# Fitting a minibinder to a Fusobacterium phosphoesterase

A tyrosine on one helix of the target, a phosphoesterase from Fusobacterium, lies among the loops of an 81-residue minibinder. Beside it runs an acidic patch, and a neighbouring helix offers further aromatic surface. Every structure and outcome here is a computational prediction, untested by experiment.

Target sequence: MKILVISDVHGCFERLYRIIKMENPEMVLFSGDGYEDVVDMEYAFPEIKFICARGNCDYNSSFKDEEFVEIDNRKFFITHGHIYGVKRNYFQIEVRAKEIGADLVIFGHTHSPYLREKEEVVYFNPGAVLCGSYGVITINEDKNIKLIHKEVK

Starting binder: RLVVRTLSPNYRARYGLIDSGDGDTLEYLLAVRRLDDDSDDSSSAPPTVYLVTVRDGRITVENISDVDDEDALRAVLLSVQ

The predicted pose of the binder on its target:
């Protein structure tokens, strides 16, 4: 299973289209700041499942601040992170992740790729599509998970 | 290069170059939305999304979206400069 992880698109909808075409994912996790861009992708790729969280720049968005999905008995928590002050530190988002029992936290906002495991929770920021950064998560037949950062020009 | 002009005040269009790797062929993404008459920002028509290919000054347009708004494409002018 291949999952595309994107954030902070900020109008780069053609770059997002190219990423989706290259990766051909089964699912897209979007952690905010690109509401209109992702809506364009939902209509361009109706066969792909999108799970979308609202970012601080997503005015008048129907997306929720927090989204949850369970994949192969892992609880994914998707949030932009702005409401948890991730530009200052990770204390608040780590508290929230433990409260909800998340196994993985997908976030954004900082525009900086990030991957860390702490206290059995994986924290993953794909970076910004605006800067050419994104993430890919693969879960193989043995239920092993791999998270990588990738870049496009 | 592709130039897109909106011919109707009821529509908004945006476009961008996806890839020029073939040398002679340029591919653009075009999204066209109908604008609401009221000021309610929470409601908008779904976008019609097109793949626009330019080769040797010829333009081809493919609707790649799950939306078939026949007036969307008529609301824009596509040209090569």
């Amino acid at each position: 299973m291949k999952i595309l992880v994107i954030s902070d698109v900020h109008g780069c909808f053609e770059r997002l289209y190219r990423i989706i075409k290259m990766e051909n994912p089964e699912m897209v996790l979007f952690s905010g700041d690109g509401y209109e861009d992702v809506v364009d992708m939902e209509y361009a790729f109706p066969e792909i499942k999108f799970i979308c969280a609202r970012g601080n720049c997503d005015y008048n968005s129907s997306f929720k601040d927090e989204e949850f999905v369970e994949i192969d008995n892992r609880k994914f928590f998707i949030t932009h992170g702005h409401i948890y002050g991730v530009k200052r530190n990770y204390f608040q988002i780590e508290v929230r992740a433990k409260e909800i029992g998340a196994d993985l936290v997908i976030f954004g906002h900082t525009h900086s790729p990030y991957l860390r495991e702490k206290e059995e929770v994986v924290y993953f920021n794909p970076g910004a599509v605006l800067c050419g950064s994104y993430g890919v998560i693969t879960i193989n037949e043995d239920k092993n998970i791999k998270l990588i950062h990738k870049e496009v020009k | 290069r592709l130039v897109v002009r909106t011919l109707s005040p009821n529509y908004r269009a945006r476009y961008g170059l996806i890839d020029s790797g073939d040398g002679d062929t340029l591919e653009y993404l075009l999204a066209v939305r109908r604008l609401d008459d009221d000021s309610d920002d929470s409601s908008s028509a779904p976008p019609t999304v097109y793949l626009v290919t330019v080769r040797d000054g010829r333009i081809t347009v493919e609707n790649i979206s799950d939306v078939d708004d026949e007036d969307a494409l008529r609301a824009v002018l596509l040209s090569v400069q």

At the outset, binder Arg12, Arg14 and Arg33 form salt bridges with the acidic patch of target Glu36, Asp37 and Asp40. Binder Ile18 and Leu29 lie against the helix bearing target Phe13 and Tyr17, while binder Pro46, Pro47 and residues 65 to 67 gather around that first tyrosine, Tyr43. Each candidate is made from, and compared with, the best binder so far, called the working design.

## 1. Positions 14 and 18

Owing to glutamine in place of Arg14 and phenylalanine in place of Ile18, the complex is predicted to weaken greatly. On the binder's second strand, Arg14 rests on target Phe13 and pairs with Asp37 and Asp40, while Ile18 meets target Tyr17 and Arg18. Glutamine lacks the charge and phenylalanine needs more room. Either could matter, but the candidate has no reliable placement to inspect, and the starting binder is kept.

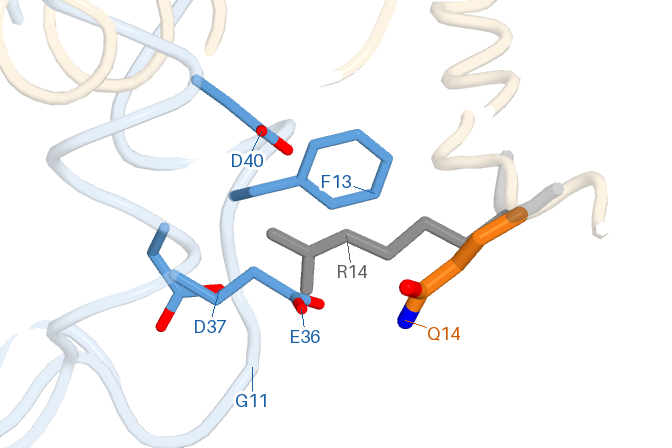
Glutamine (orange) in place of Arg14 (gray), laid onto the earlier pose, with target Gly11, Phe13, Glu36, Asp37 and Asp40 (blue). Each close-up shows one of several predicted models, with close polar atoms joined by dashes; the text counts only contacts that most of the models share.

## 2. Positions 14 and 18

Tyrosine in place of Arg14 with methionine in place of Ile18: a probable large impairment of predicted binding. How this candidate sits on the target is uncertain. Methionine is flexible and hydrophobic, and tyrosine could in principle lie against target Phe13, but neither can replace the salt bridges. Both are dropped.

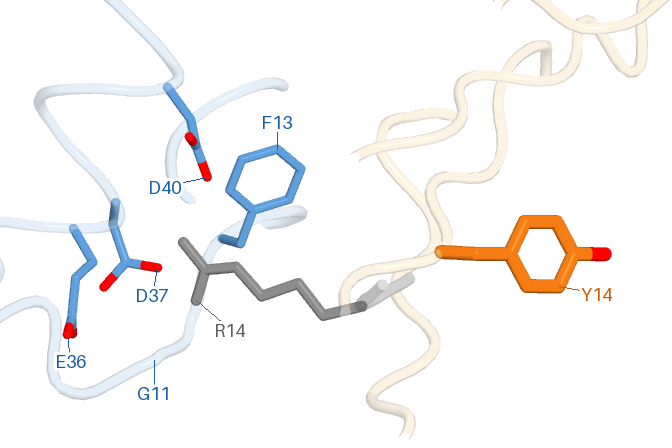
Tyrosine in place of Arg14, with target Gly11, Phe13, Glu36, Asp37 and Asp40.

## 3. Position 66

The variant with threonine in place of Asp66 is predicted to bind the target better. Before and after, this loop residue makes a backbone-to-backbone hydrogen bond with target Tyr43 and leans on target Pro46, so the contacts do not explain the gain. Shedding a negative charge near an acidic surface may help. This candidate becomes the working design.

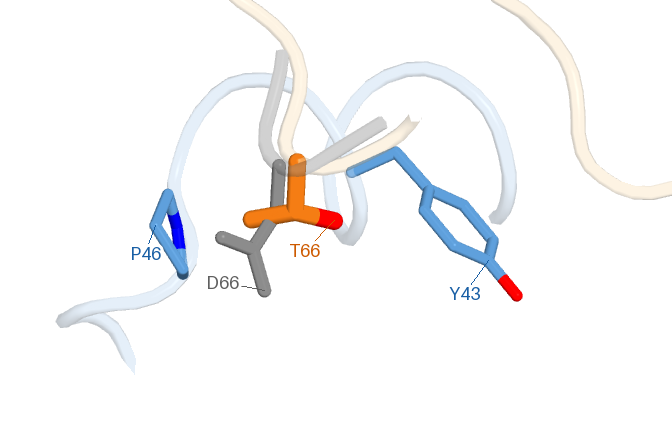
Threonine in place of Asp66, with target Tyr43 and Pro46.

## 4. Positions 14 and 47

Carrying valine in place of Arg14 and tryptophan in place of Pro47, the binder is expected to attach far less firmly. In the working design, Arg14 supplements its salt bridges with a hydrogen bond to the backbone of target Glu36; valine's side chain can make neither kind of bond. Binder Pro47 nestles against target Val39, Asp40 and Tyr43, where tryptophan may be too large. No dependable arrangement emerges, and the pair is set aside.

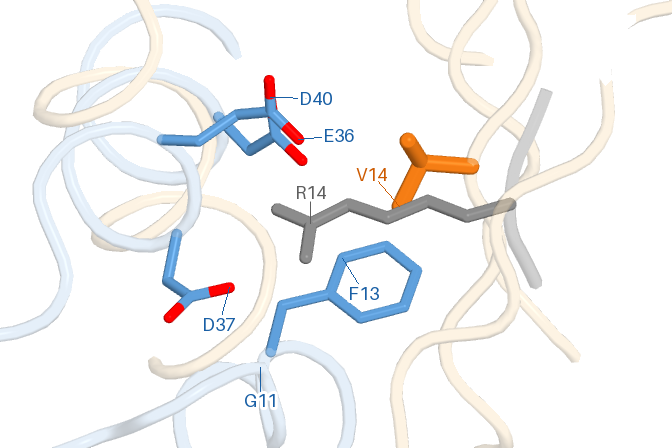
Valine in place of Arg14, laid onto the earlier pose, with target Gly11, Phe13, Glu36, Asp37 and Asp40.

## 5. Positions 15 and 46

With isoleucine in place of Tyr15 and alanine in place of binder Pro46, the modelled interaction is essentially undisturbed. Strand position 15 only grazes target Phe13 with either side chain, and alanine keeps the loop's contact with target Tyr43. Proline's rigid ring thus seems dispensable here. The working design stays as it is.

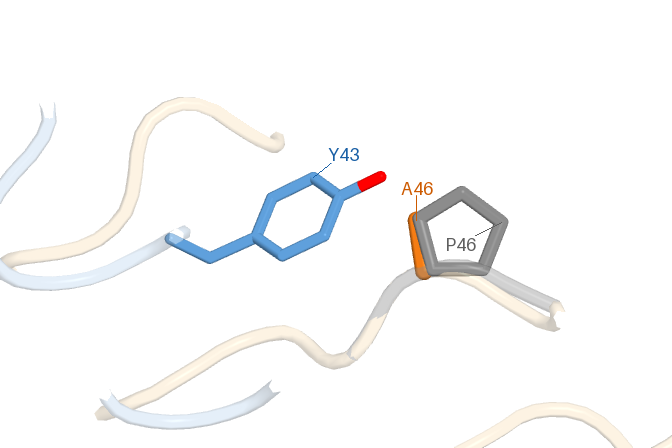
Alanine in place of binder Pro46, with target Tyr43.

## 6. Positions 14 and 29

Owing to phenylalanine in place of both Arg14 and Leu29, the computed complex weakens sharply. Leu29, on the third strand, fits against target Phe13, Glu14 and Tyr17. A rigid ring might crowd that spot, while the other ring leaves the target's aspartates without Arg14's charge. The candidate cannot be positioned with confidence, and neither substitution is retained.

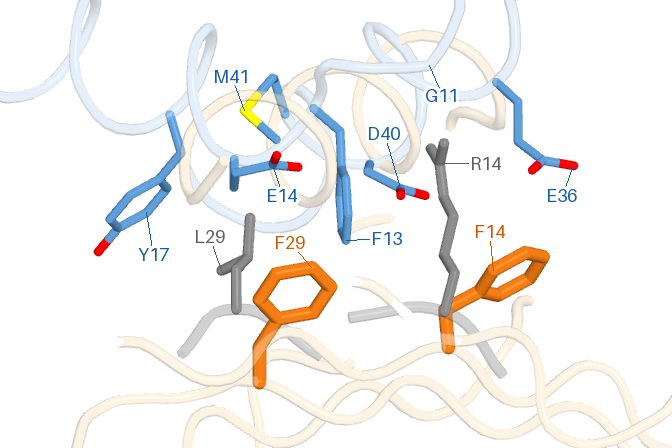
Phenylalanine in place of Arg14 and Leu29, laid onto the earlier pose, with target Gly11, Phe13, Glu14, Tyr17, Glu36, Asp40 and Met41.

## 7. Positions 14 and 33

Valine in place of Arg14 with aspartate in place of Arg33: a severe impairment, by prediction. From the third strand, Arg33 forms salt bridges with target Glu36 and Asp40 and a hydrogen bond to the Glu36 backbone. Aspartate would set like charges face to face, just as valine removes the neighbouring positive charge. No convincing binding geometry results, and the working design stands.

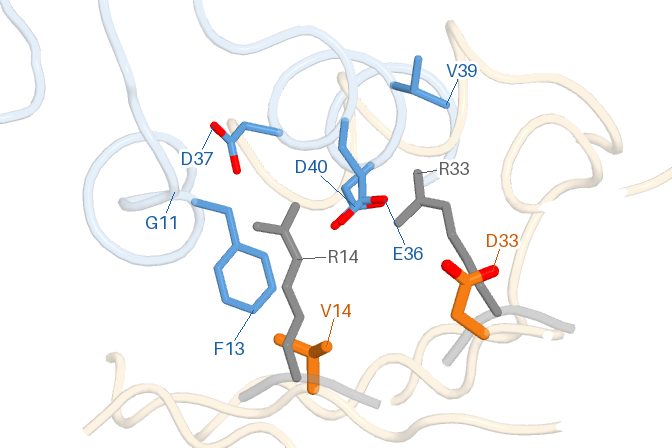
Valine in place of Arg14 and aspartate in place of Arg33, laid onto the earlier pose, with target Phe13, Glu36, Asp37, Val39 and Asp40.

## 8. Positions 56 and 66

The variant with glycine in place of Asp56 and serine in place of Thr66 is predicted to bind about as well. Loop position 56 has no lasting contact with the target in either form. Serine preserves the backbone hydrogen bond to target Tyr43 and the contact with target Pro46, suggesting that threonine's methyl group adds little. The working design keeps Asp56 and Thr66.

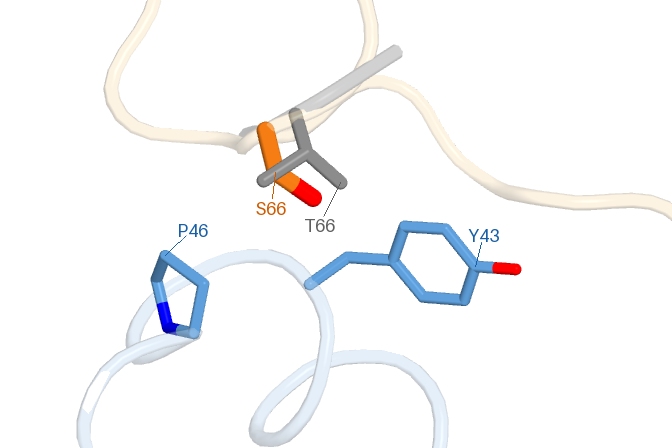
Serine in place of Thr66, with target Tyr43 and Pro46.

## 9. Positions 14 and 66

Carrying leucine in place of Arg14 and serine in place of Thr66, the binder is expected to hold on much less firmly. Its position on the target becomes doubtful. Since serine is tolerated in candidate 8, suspicion falls on leucine, which mimics arginine's hydrocarbon stem but lacks the charged tip that reaches target Asp37 and Asp40. Neither goes forward.

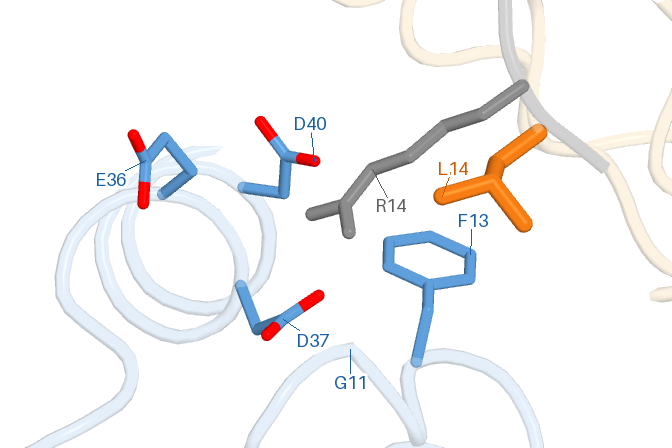
Leucine in place of Arg14, with target Gly11, Phe13, Glu36, Asp37 and Asp40.

## 10. Position 15

With valine in place of Tyr15, the predicted interaction is largely undisturbed. Both residues merely brush target Phe13. Successive side chains on a strand point to opposite faces, which may be why a neighbour of Arg14 can shrink with so little effect. Tyr15 remains in the working design.

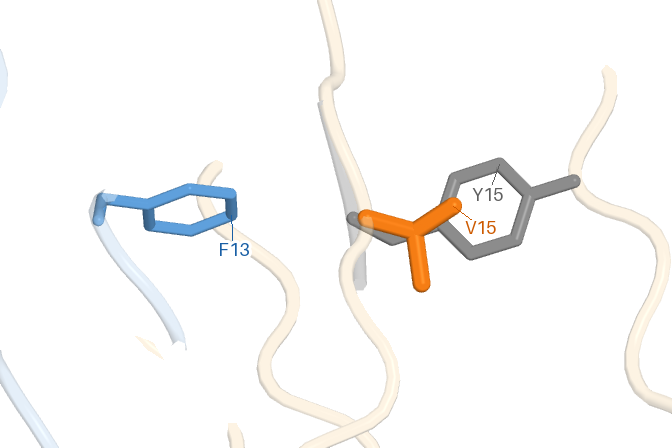
Valine in place of Tyr15, with target Phe13.

## 11. Positions 14 and 33

Owing to leucine in place of Arg14 and aspartate in place of Arg33, the modelled complex weakens drastically. As in candidate 7, these arginines' salt bridges to the acidic patch are forfeited and no trustworthy placement is found. Leucine offers more hydrophobic surface than valine, apparently without compensating. The candidate is discarded.

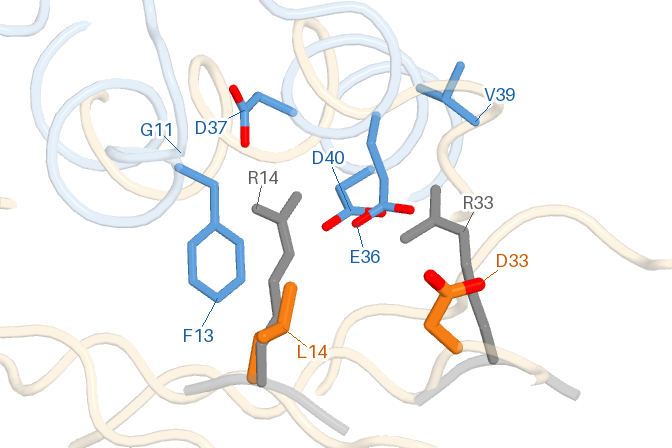
Leucine in place of Arg14 and aspartate in place of Arg33, laid onto the earlier pose, with target Phe13, Glu36, Asp37, Val39 and Asp40.

## 12. Positions 18 and 33

Histidine in place of Ile18 with valine in place of Arg33: a probable heavy loss of predicted binding. Valine cannot pair with target Glu36 and Asp40, and histidine brings a polar ring to where isoleucine meets target Tyr17 and Arg18. The binding geometry is unresolved, so retaining Arg14 seems insufficient, though the blame cannot be divided. The working design is unchanged.

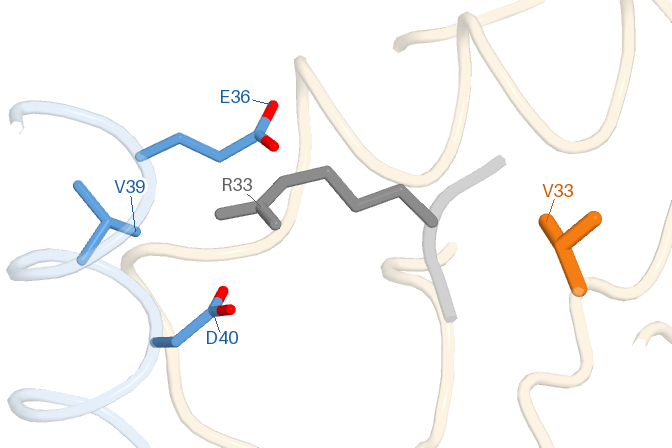
Valine in place of Arg33, laid onto the earlier pose, with target Glu36, Val39 and Asp40.

## 13. Position 46

The variant with valine in place of binder Pro46 is computed to bind about as well. Valine rests against target Tyr43, as proline and alanine do. A small nonpolar side chain appears to be enough for this aromatic contact. The working design keeps its proline.

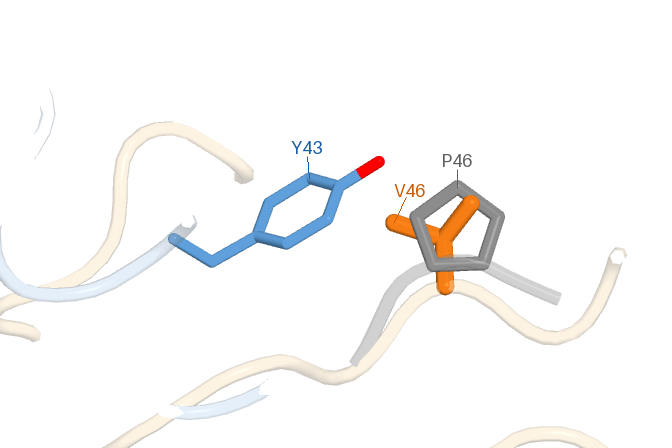
Valine in place of binder Pro46, with target Tyr43.

## 14. Positions 12 and 64

Carrying tyrosine in place of Arg12 and leucine in place of Ile64, the binder is predicted to attach far less firmly. On the second strand, Arg12's salt bridge with target Glu36 gives way to a glancing touch, while leucine keeps the loop's contacts with target Tyr17 and Ala44. Elsewhere, binder Ala31 gains packing against target Asp40, binder Pro47 loses it, and Thr66 loses its backbone bond to target Tyr43. The missing charge is a plausible cause, but leucine's different shape could also shift the loop. Neither is adopted.

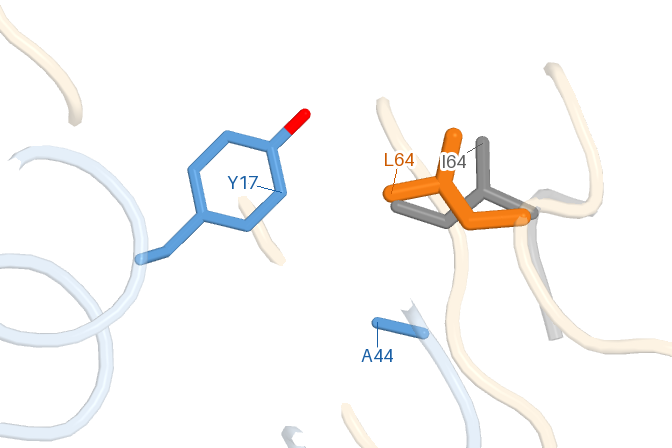
Leucine in place of Ile64, with target Tyr17 and Ala44.

## 15. Positions 47 and 65

Due to arginine in place of Pro47 and leucine in place of Ser65, the modelled interaction is badly undermined. Both original loop residues touch target Tyr43, and the proline also meets target Val39 and Asp40. Larger side chains may not fit, even with an acid nearby for arginine, though there is no reliable complex in which to check. The pair is left behind.

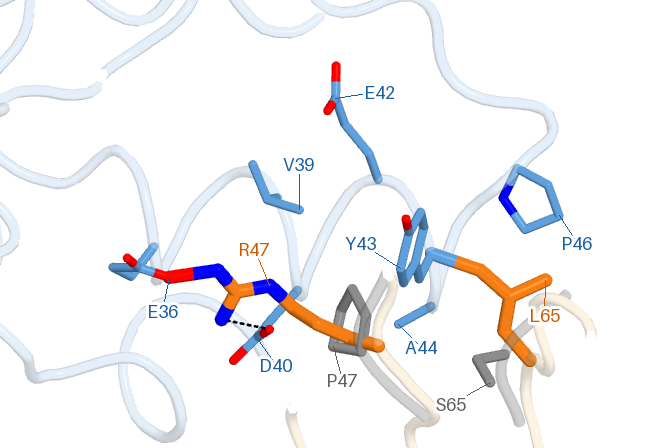
Arginine in place of Pro47 and leucine in place of Ser65, with target Glu36, Val39, Asp40, Glu42, Tyr43, Ala44 and Pro46.

## 16. Position 14

Owing to valine in place of Arg14, the complex is predicted to weaken greatly. This substitution alone leaves the binder without a well-defined position. Short, uncharged valine cannot bridge to target Asp37 and Asp40, and loss of charge is common to every replacement tried here, making it the likeliest explanation. Valine could also account for candidates 4 and 7, which therefore say little about their other substitutions. Arg14 stays.

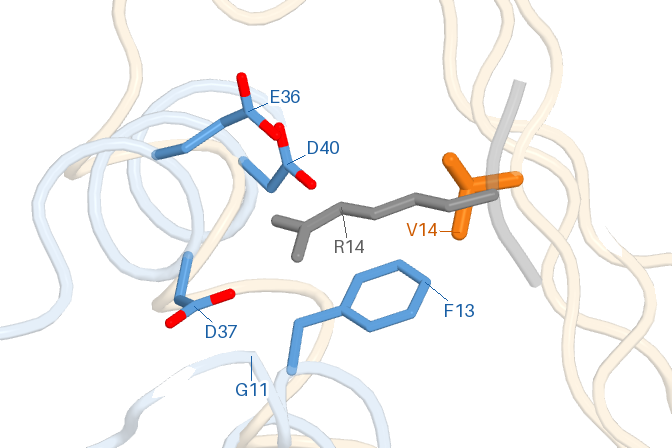
Valine in place of Arg14, laid onto the earlier pose, with target Gly11, Phe13, Glu36, Asp37 and Asp40.

## 17. Positions 16 and 31

Phenylalanine in place of Gly16 with proline in place of Ala31: a major impairment of expected binding. Gly16, on the second strand, skims target Phe13 and Glu14; Ala31, on the third, skims target Phe13 and Asp40. Light contact need not mean spare room: the ring may collide with the target, and proline, lacking a backbone amide hydrogen, may disrupt the sheet. The candidate finds no clear seat and is dropped.

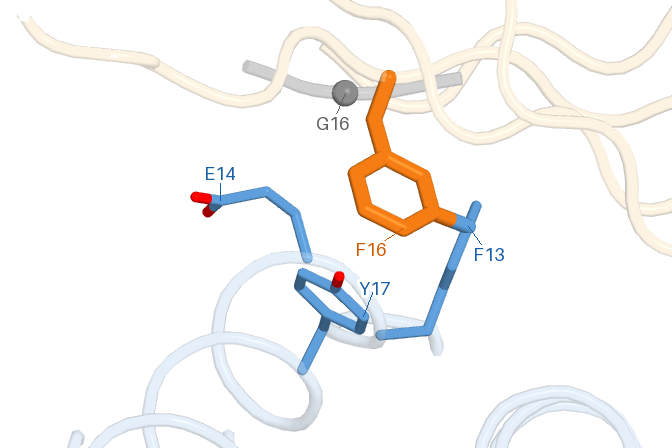
Phenylalanine in place of Gly16, with target Phe13, Glu14 and Tyr17.

## 18. Positions 44 and 67

The variant with asparagine in place of Ser44 and threonine in place of Val67 is predicted to bind the target better. Loop residue Ser44 has no persistent target contact, whereas the longer asparagine lies against target Tyr35 and hydrogen-bonds to it. Meanwhile, loop position 67 slips from packing against target Tyr43 to a faint touch, and Arg14 loses its bond to the backbone of target Glu36. The new Tyr35 contact is a plausible source of the gain, but neither substitution is tested alone. Both enter the working design.

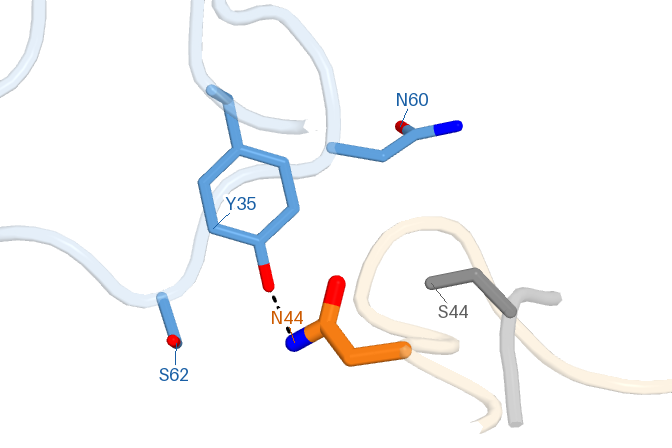
Asparagine in place of Ser44, with target Tyr35, Asn60 and Ser62.

## The resulting design

Candidate 18 is the best overall. It differs from the start by Asn44, Thr66 and Thr67, is predicted to bind better, and has a confidently modelled interface.

Final binder: RLVVRTLSPNYRARYGLIDSGDGDTLEYLLAVRRLDDDSDDSSNAPPTVYLVTVRDGRITVENISTTDDEDALRAVLLSVQ

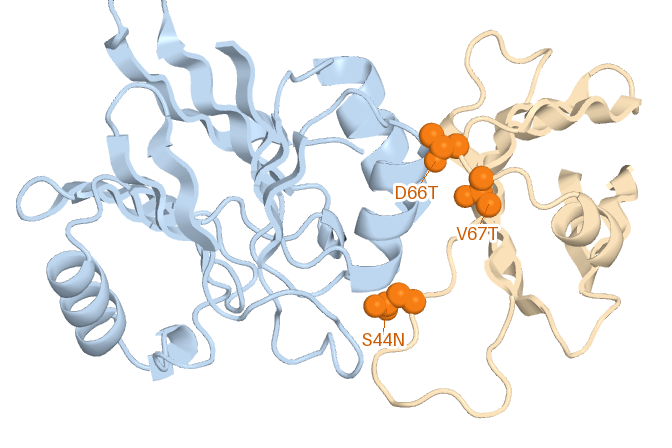
The whole final complex, with the target pale blue, the binder pale orange and the side chains that differ from the start as orange spheres.

## What this target wants

The predictions favor long, positively charged side chains facing target Glu36, Asp37 and Asp40. The case is firmest for binder Arg14; Arg12 and Arg33 look valuable too, though they are only replaced alongside other residues. Next to them, the favored designs keep aliphatic Ile18, Leu29 and Ile64 against the surface around target Phe13 and Tyr17, with small Gly16 and Ala31 on the strands.

Around target Tyr43, the predictions favor compact binder residues: Pro47, Ser65, and a neutral threonine or serine at 66 with its backbone hydrogen bond intact. Asn44, reaching target Tyr35, is favored in company with Thr67. Binder position 46 accepts small nonpolar residues, and positions 15 and 56 appear tolerant. The changes to avoid, on these predictions, are removing or reversing the arginines' charge and, on the less certain evidence of paired substitutions, adding bulk at close-fitting positions or putting proline into a strand.